# Designing a minibinder against ribosome-binding factor A

The target is bacterial ribosome-binding factor A.

Target sequence: MKNNSPKSKRTHRIAELIQTIIARLLIKEVSDPRLQAATITGVDLSPDQKNAIVFFSLLDPTAENIKTTEKSFEKASGFFRLQLSRSTELRHTPKLIFRYDVSLMTGERVSRLLSDQ

Starting binder sequence: EENEEELRLVEQHLAAYLDMAAQEAEVIAEVKRQLAEGGGGISEEERRRKEFRLRKALALFALLIKYAKKSIRRIAELKALIAEERRRQ

Computed backbone of the complex, before any changes:
């Protein structure tokens, strides 16, 4: 059974909002070609809403490209957090950590992406 | 009181989703125009980048609409809860 408690649902709703904001920023505001090759696939928000793990996929997910892209996101994390903090829809801005979505290496990756559509 | 605060929050999220969806619709329309008008005038690499951008924008638009629909359902639920609370007072 998926976690459907009211507190868990609120945390998921906020994570969904963060996902859309960051995805939009990546499309419209980022010129770095390495980051432009990335797609945001999900956000895990901690229960206290202070930390968010932002997952991404790549068009060409070699180990080198994953490493380079995580580095580029880390360098840009201040920009993403600043833009996120300007949103009036969030009361608190979490710290952001960007990670390659390892579930994309298995059949679960395909199911996870399709279940959101 | 808690339901009223939650309602305000979800209404703010809905407004953000709809605003972002409108902006993505404009991006989608522009990229489609560029691909149609750019026929033989853009490189194959540039065409592939625009197509990838289009797919990302379409996926984001679909996600925004999905979350807007969820927000609309939640707003209706909260309004019903608030109305019930007020009848008890």
């Amino acid at each position: 059974m998926k976690n459907n408690s009211p507190k868990s649902k609120r945390t998921h709703r906020i994570a969904e909002l963060i996902q859309t904001i960051i995805a939009r920023l990546l499309i419209k505001e980022v010129s770095d070609p390495r980051l432009q090759a990335a797609t945001i696939t999900g956000v895990d928000l901690s229960p206290d809403q202070k930390n968010a793990i932002v997952f991404f996929s790549l068009l060409d997910p070699t180990a080198e490209n994953i490493k380079t892209t995580e580095k580029s996101f880390e360098k840009a994390s201040g920009f993403f957090r600043l833009q996120l903090s300007r949103s009036t829809e969030l009361r608190h801005t979490p710290k952001l950590i960007f990670r390659y979505d390892v579930s994309l290496m298995t059949g679960e990756r395909v199911s996870r992406l399709l279940s959101d559509q | 009181e808690e339901n009223e605060e939650e309602l305000r929050l979800v209404e703010q999220h809905l407004a953000a989703y709809l605003d972002m969806a409108a902006q993505e619709a404009e991006v989608i329309a522009e990229v489609k125009r560029q691909l149609a008008e750019g026929g033989g005038g853009i490189s194959e690499e540039e065409r592939r980048r625009k197509e990838f951008r289009l797919r990302k924008a379409l996926a984001l638009f679909a996600l925004l609409i999905k979350y807007a629909k969820k927000s609309i359902r939640r707003i209706a639920e909260l309004k019903a809860l608030i109305a019930e609370e007020r009848r008890r007072q």

All structures and effects on binding described here are computed, not measured.

## Helix 1 near target Arg91

What does Glu5Gln/Leu9Tyr do to binding?

Prediction: It weakens binding. Binder Glu5 forms a salt bridge with target Arg91, whereas neutral Gln5 finds no lasting partner. Tyr9, replacing a leucine that only grazes target Glu89, rests against Arg91 and hydrogen-bonds to it, apparently without making up for the lost charge pair. The starting design remains the template, the best design so far, on which each variant is built.

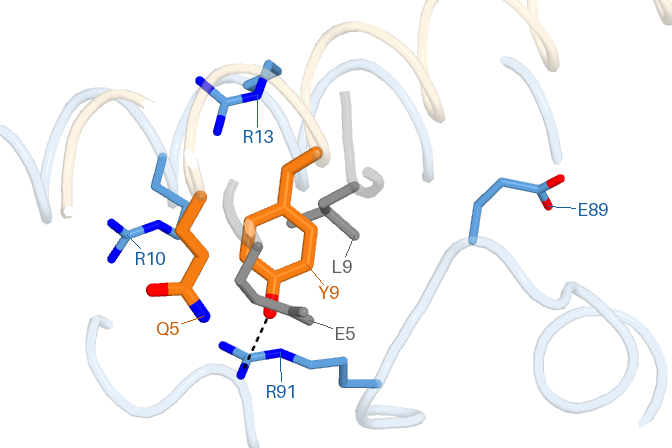
Glu5Gln/Leu9Tyr near target Arg10, Arg13, Glu89 and Arg91, with old side chains gray, new ones orange and target residues blue. Here and below, any dashes link polar atoms that lie close in one sampled model; only those that persist from model to model count as bonds in the text.

## Helix 2 against target Gln19 and Thr20

Is Leu63Gln/Tyr67Ser worth synthesizing if the goal is tighter binding?

Prediction: No, it probably binds far worse. In the template, Leu63 lies against target Gln19 and Thr20, while Tyr67 covers Glu16 and Thr20 and hydrogen-bonds to Gln19. The variant cannot be placed reliably on the target. Losing nonpolar cover over Thr20 is a plausible cause, though the two edits cannot be separated.

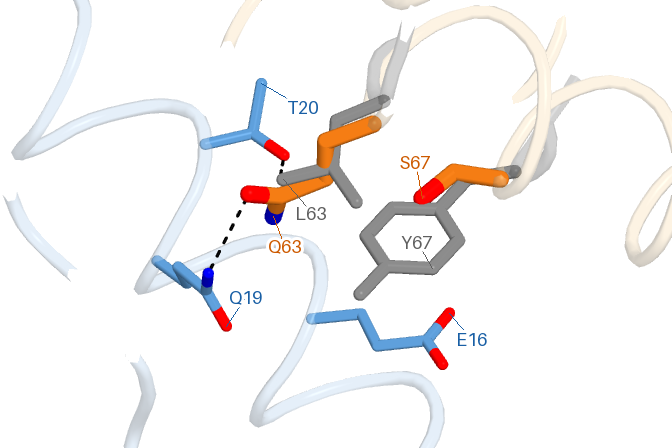
Leu63Gln/Tyr67Ser beside target Glu16, Gln19 and Thr20.

Is Val27Ala/Leu63Phe harmful or helpful?

Prediction: Very harmful, apparently, and no dependable bound structure emerges. Alanine shortens binder Val27, which touches target Lys28 from helix 1, and phenylalanine may be too bulky for Leu63's place against target Gln19 and Thr20. Either edit, or both, could be responsible.

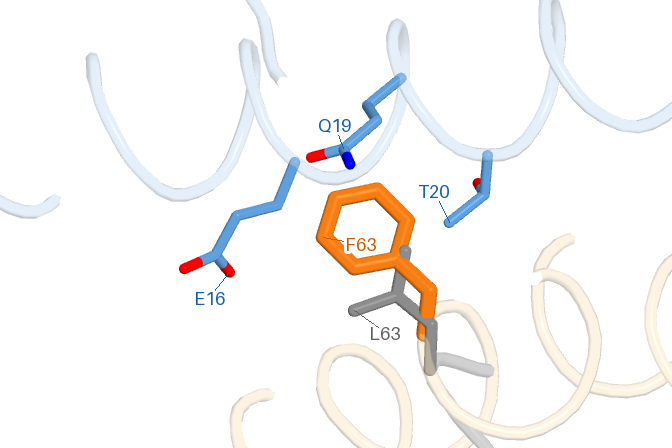
Leu63Phe overlaid on the template's pose, with target Glu16, Gln19 and Thr20.

## Helix 1 facing target Arg10 and Arg13

In what direction, if any, would Glu6Gln move binding?

Prediction: Sharply downward. Binder Glu6 forms salt bridges with target Arg10 and Arg13, and with glutamine there, the binder's position becomes uncertain. Because glutamine keeps roughly the same size and shape, the negative charge is probably what matters.

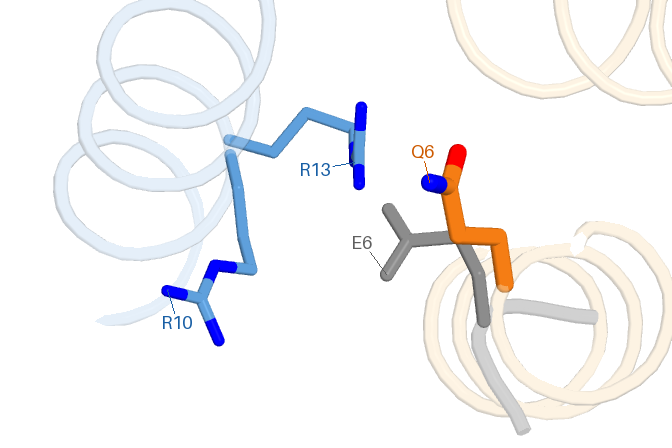
Glu6Gln beside target Arg10 and Arg13.

Does Glu6Lys/Phe52Asp leave binding intact?

Prediction: No, it severely impairs binding, leaving no convincing complex. Lysine puts a positive charge where binder Glu6 pairs with target Arg10 and Arg13, and aspartate removes the helix 2 ring that rests on target Ala37. Repulsion at position 6 would fit the Glu6Gln result, but Phe52Asp may also contribute.

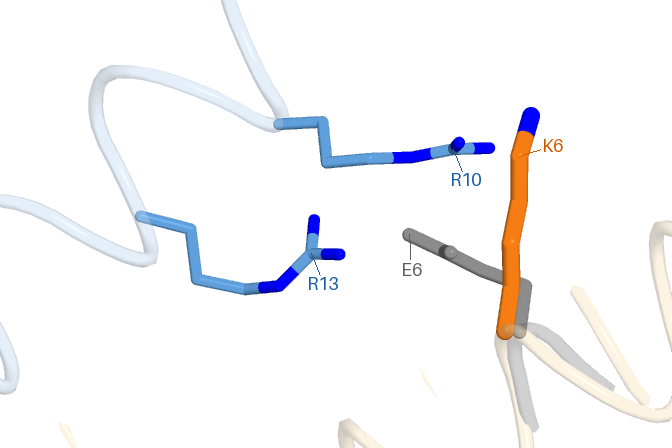
Glu6Lys overlaid on the template's pose, with target Arg10 and Arg13.

## Along the face of helix 2

Is Leu64His a better binder, a worse binder, or equivalent?

Prediction: A much worse binder. Leu64 is among the binder side chains surrounding target Thr20. The variant has no trustworthy placement to inspect, but a rigid, polar histidine ring probably fits this largely hydrophobic cluster poorly.

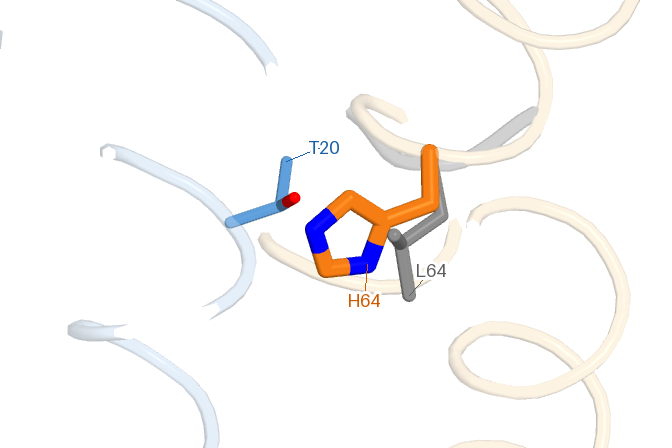
Leu64His overlaid on the template's pose, with target Thr20.

What does Lys66Arg/Tyr67Arg do to binding?

Prediction: It greatly weakens binding, and the new contacts cannot be assigned. In the template, Lys66 forms a salt bridge with target Asp116, while Tyr67 contacts Glu16, Gln19 and Thr20. Arginine preserves the charge at 66 but replaces an aromatic ring at 67. The latter is the larger chemical change, although this pair does not isolate its effect.

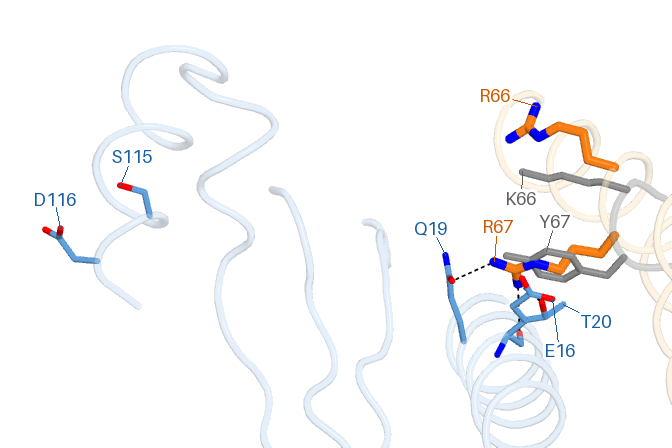
Lys66Arg/Tyr67Arg with target Glu16, Gln19, Thr20, Ser115 and Asp116.

Is Arg53Pro worth synthesizing for tighter binding?

Prediction: No, it probably binds far worse. Binder Arg53 only brushes target Ile27, so that contact hardly explains why the variant lacks a clear docking position. Proline has no backbone amide hydrogen to donate and may distort helix 2, displacing neighbors that contact the target.

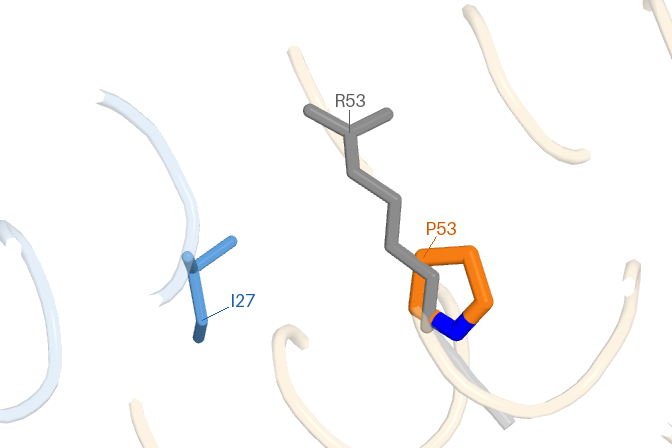
Arg53Pro overlaid on the template's pose, with target Ile27.

## The middle of the interface

Is Gln23Asp harmful or helpful?

Prediction: Very helpful, apparently. The hydrogen bond from binder Gln23 to target Arg24 becomes a salt bridge with Asp23, and binder Arg53 gains a hydrogen bond to the backbone of target Ile27. A carboxylate likely suits this positive patch better than a neutral amide does. This variant becomes the template.

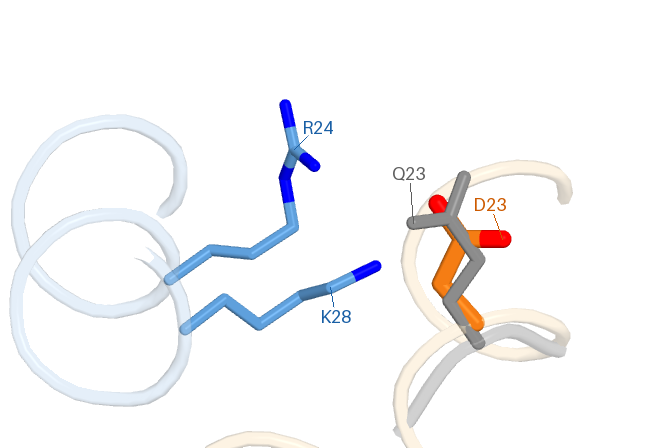
Gln23Asp beside target Arg24 and Lys28.

In what direction, if any, would His13Leu/Phe52Leu move binding?

Prediction: Downward. Binder Leu13 touches target Arg13, Leu17 and Glu89, just as histidine does, but Leu52 gives up phenylalanine's packing on Ala37 and merely grazes Gln36. Binder Val27 loses contact with target Lys28, the Arg53 hydrogen bond disappears, and binder Arg74 approaches the similarly charged target Lys9. This suggests a wider shift in fit that cannot be assigned to either edit alone.

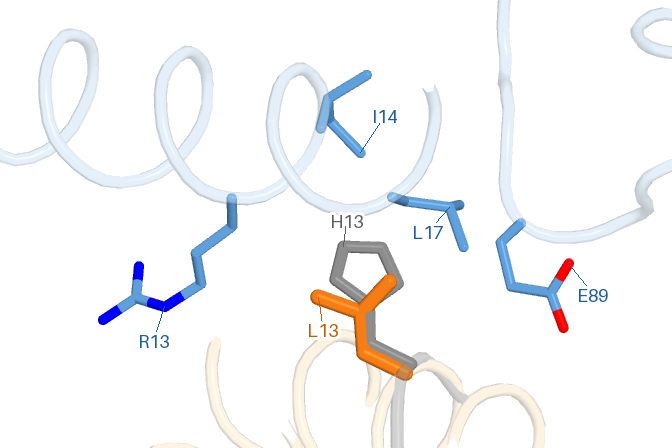
His13Leu among target Arg13, Ile14, Leu17 and Glu89.

Does Tyr67Val leave binding intact?

Prediction: No, it badly impairs binding. Binder Tyr67 spans target Glu16 and Thr20, whereas valine reaches only Glu16. On helix 1, Met20 loses its packing against target Thr20 and Ile21, and Val27 parts from Lys28. Binder Arg74 again nears target Lys9. The large ring seems to help seat both helices, consistent with the serine and arginine variants at this position.

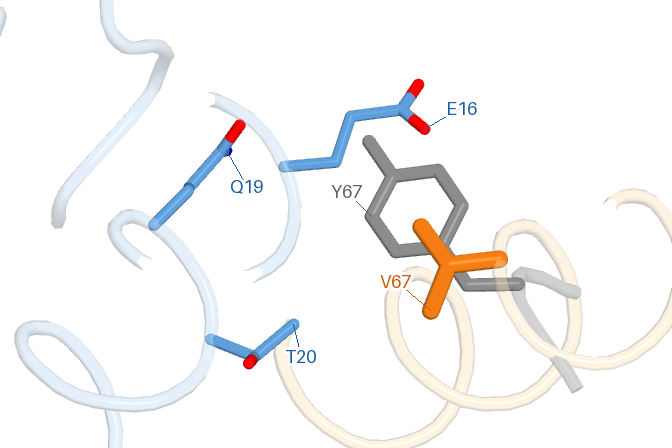
Tyr67Val beside target Glu16, Gln19 and Thr20.

## The target's two basic patches

Is Leu9Glu/Lys70Tyr a better binder, a worse binder, or equivalent?

Prediction: A better binder. Glu9 keeps the contact that Leu9 makes with target Arg10 in this template and adds salt bridges to Arg10 and Arg13. Binder Glu6 also settles against Arg13. Tyr70 gives up lysine's salt bridge to target Glu16 and finds no stable replacement. The new charge pairs plausibly outweigh that loss, though neither edit is tested alone. Both join Asp23 in the template.

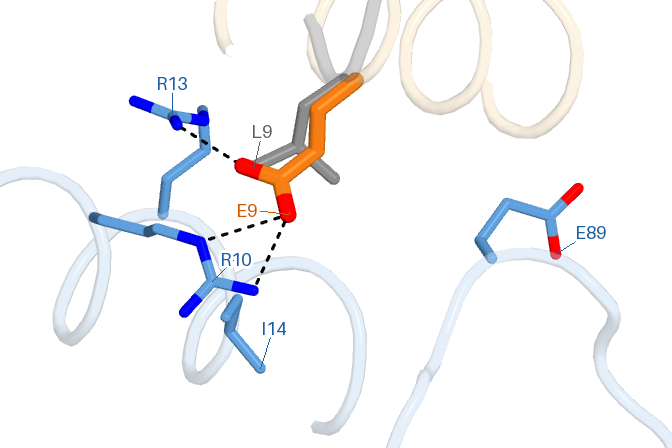
Leu9Glu with target Arg10, Arg13, Ile14 and Glu89.

What does Met20Arg/Asp23Glu do to binding?

Prediction: It weakens binding drastically, with no reliable bound arrangement. Binder Met20 nestles against target Thr20, Ile21 and Arg24, while Asp23 pairs with Arg24. Arginine would bring positive charge into that packed site beside Arg24, and the longer glutamate might alter the salt bridge's geometry. Their separate costs are unknown.

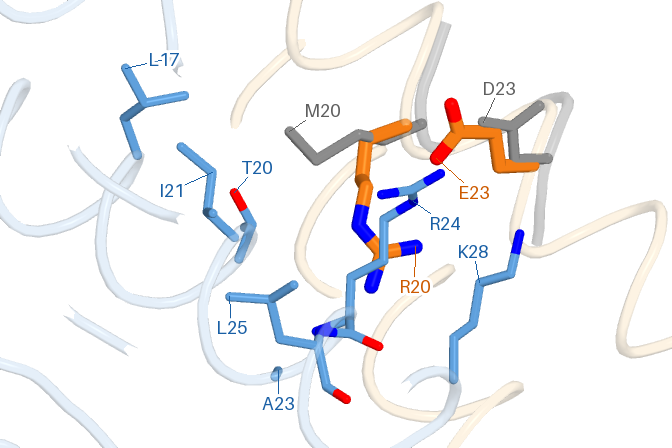
Met20Arg/Asp23Glu overlaid on the template's pose, with target residues including Thr20, Ile21, Arg24 and Lys28.

Is Glu6Phe/Arg55Ala worth synthesizing for tighter binding?

Prediction: No, it probably binds much worse, and its placement is unresolved. Phenylalanine cannot reproduce binder Glu6's salt bridge with target Arg13, while alanine removes a helix 2 side chain that only skims target Leu59. Arg55Ala may play a part, but every variant that removes the acid at position 6 fares poorly.

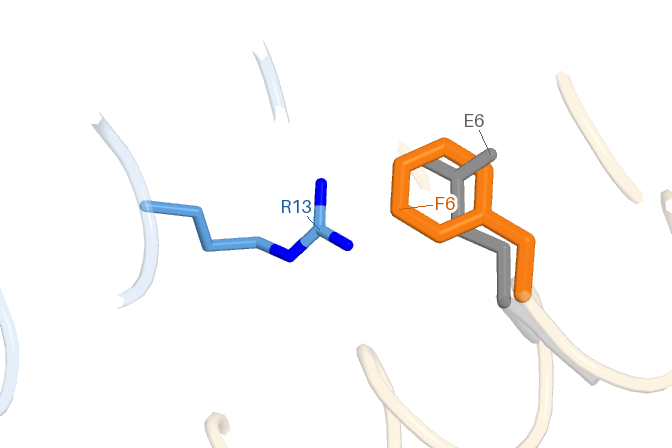
Glu6Phe overlaid on the template's pose, with target Arg13.

Is Glu9Arg harmful or helpful?

Prediction: Very harmful, apparently. The edit reverses the charge of a binder residue paired with target Arg10 and Arg13, and no well-defined complex results. Since earlier templates accommodate neutral leucine here, repulsion probably adds to the cost of the lost salt bridges.

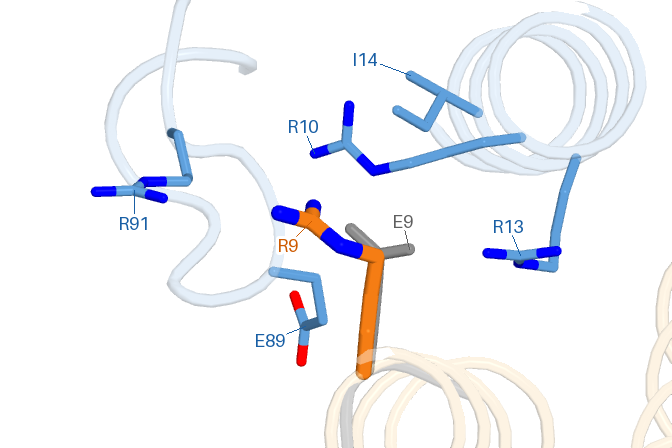
Glu9Arg overlaid on the template's pose, with target Arg10, Arg13, Ile14, Glu89 and Arg91.

In what direction, if any, would Glu24Ile move binding?

Prediction: Upward. Binder Glu24 lightly touches target Arg24, Ile27 and Lys28, and isoleucine only grazes Arg24, so its own contacts explain little. The benefit may be indirect, as neighboring binder Asp23 now lies against target Lys28 and forms a salt bridge with it. The edit is kept.

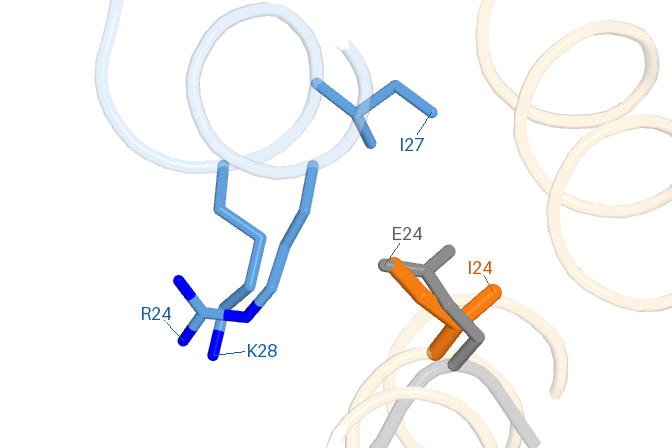
Glu24Ile near target Arg24, Ile27 and Lys28.

## The whole interface

The best design overall carries Leu9Glu/Gln23Asp/Glu24Ile/Lys70Tyr and is predicted to bind far better than the starting design, with a confidently modelled interface.

Final binder sequence: EENEEELREVEQHLAAYLDMAADIAEVIAEVKRQLAEGGGGISEEERRRKEFRLRKALALFALLIKYAKYSIRRIAELKALIAEERRRQ

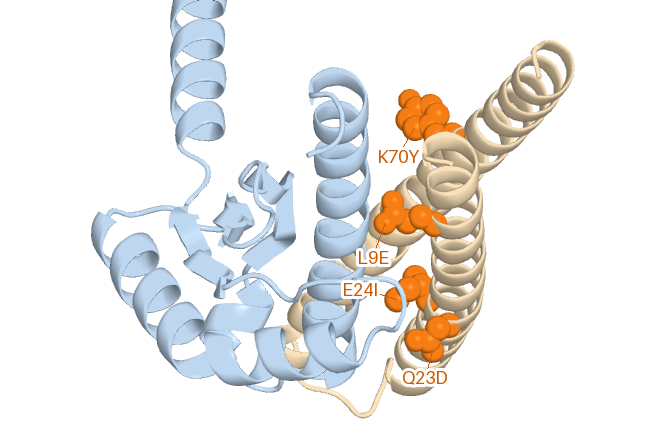
The final complex, with the target pale blue, the binder pale orange and side chains that differ from the start as orange spheres.

The predictions favor acidic side chains on helix 1 where they can pair with the target's basic residues: Glu5 with Arg91, Glu6 with Arg13, Glu9 with Arg10, and Asp23 with Arg24 and Lys28. Placement seems to matter more than net charge, since isoleucine is preferred to a loosely engaged glutamate at binder position 24.

Between these patches, they favor hydrophobic and aromatic cover around target Thr20, supplied by binder Tyr17, Met20, Leu60, Leu63, Leu64 and Tyr67. Single edits support keeping leucine at 64 and the large ring at 67. Evidence for Met20, Leu63 and the more distant Phe52 comes only from paired edits, and Tyr17 and Leu60 are untested. The predictions argue against removing the acid at binder position 6, placing positive charge opposite the target's arginines, making the central side chains smaller or more polar, and putting proline within helix 2.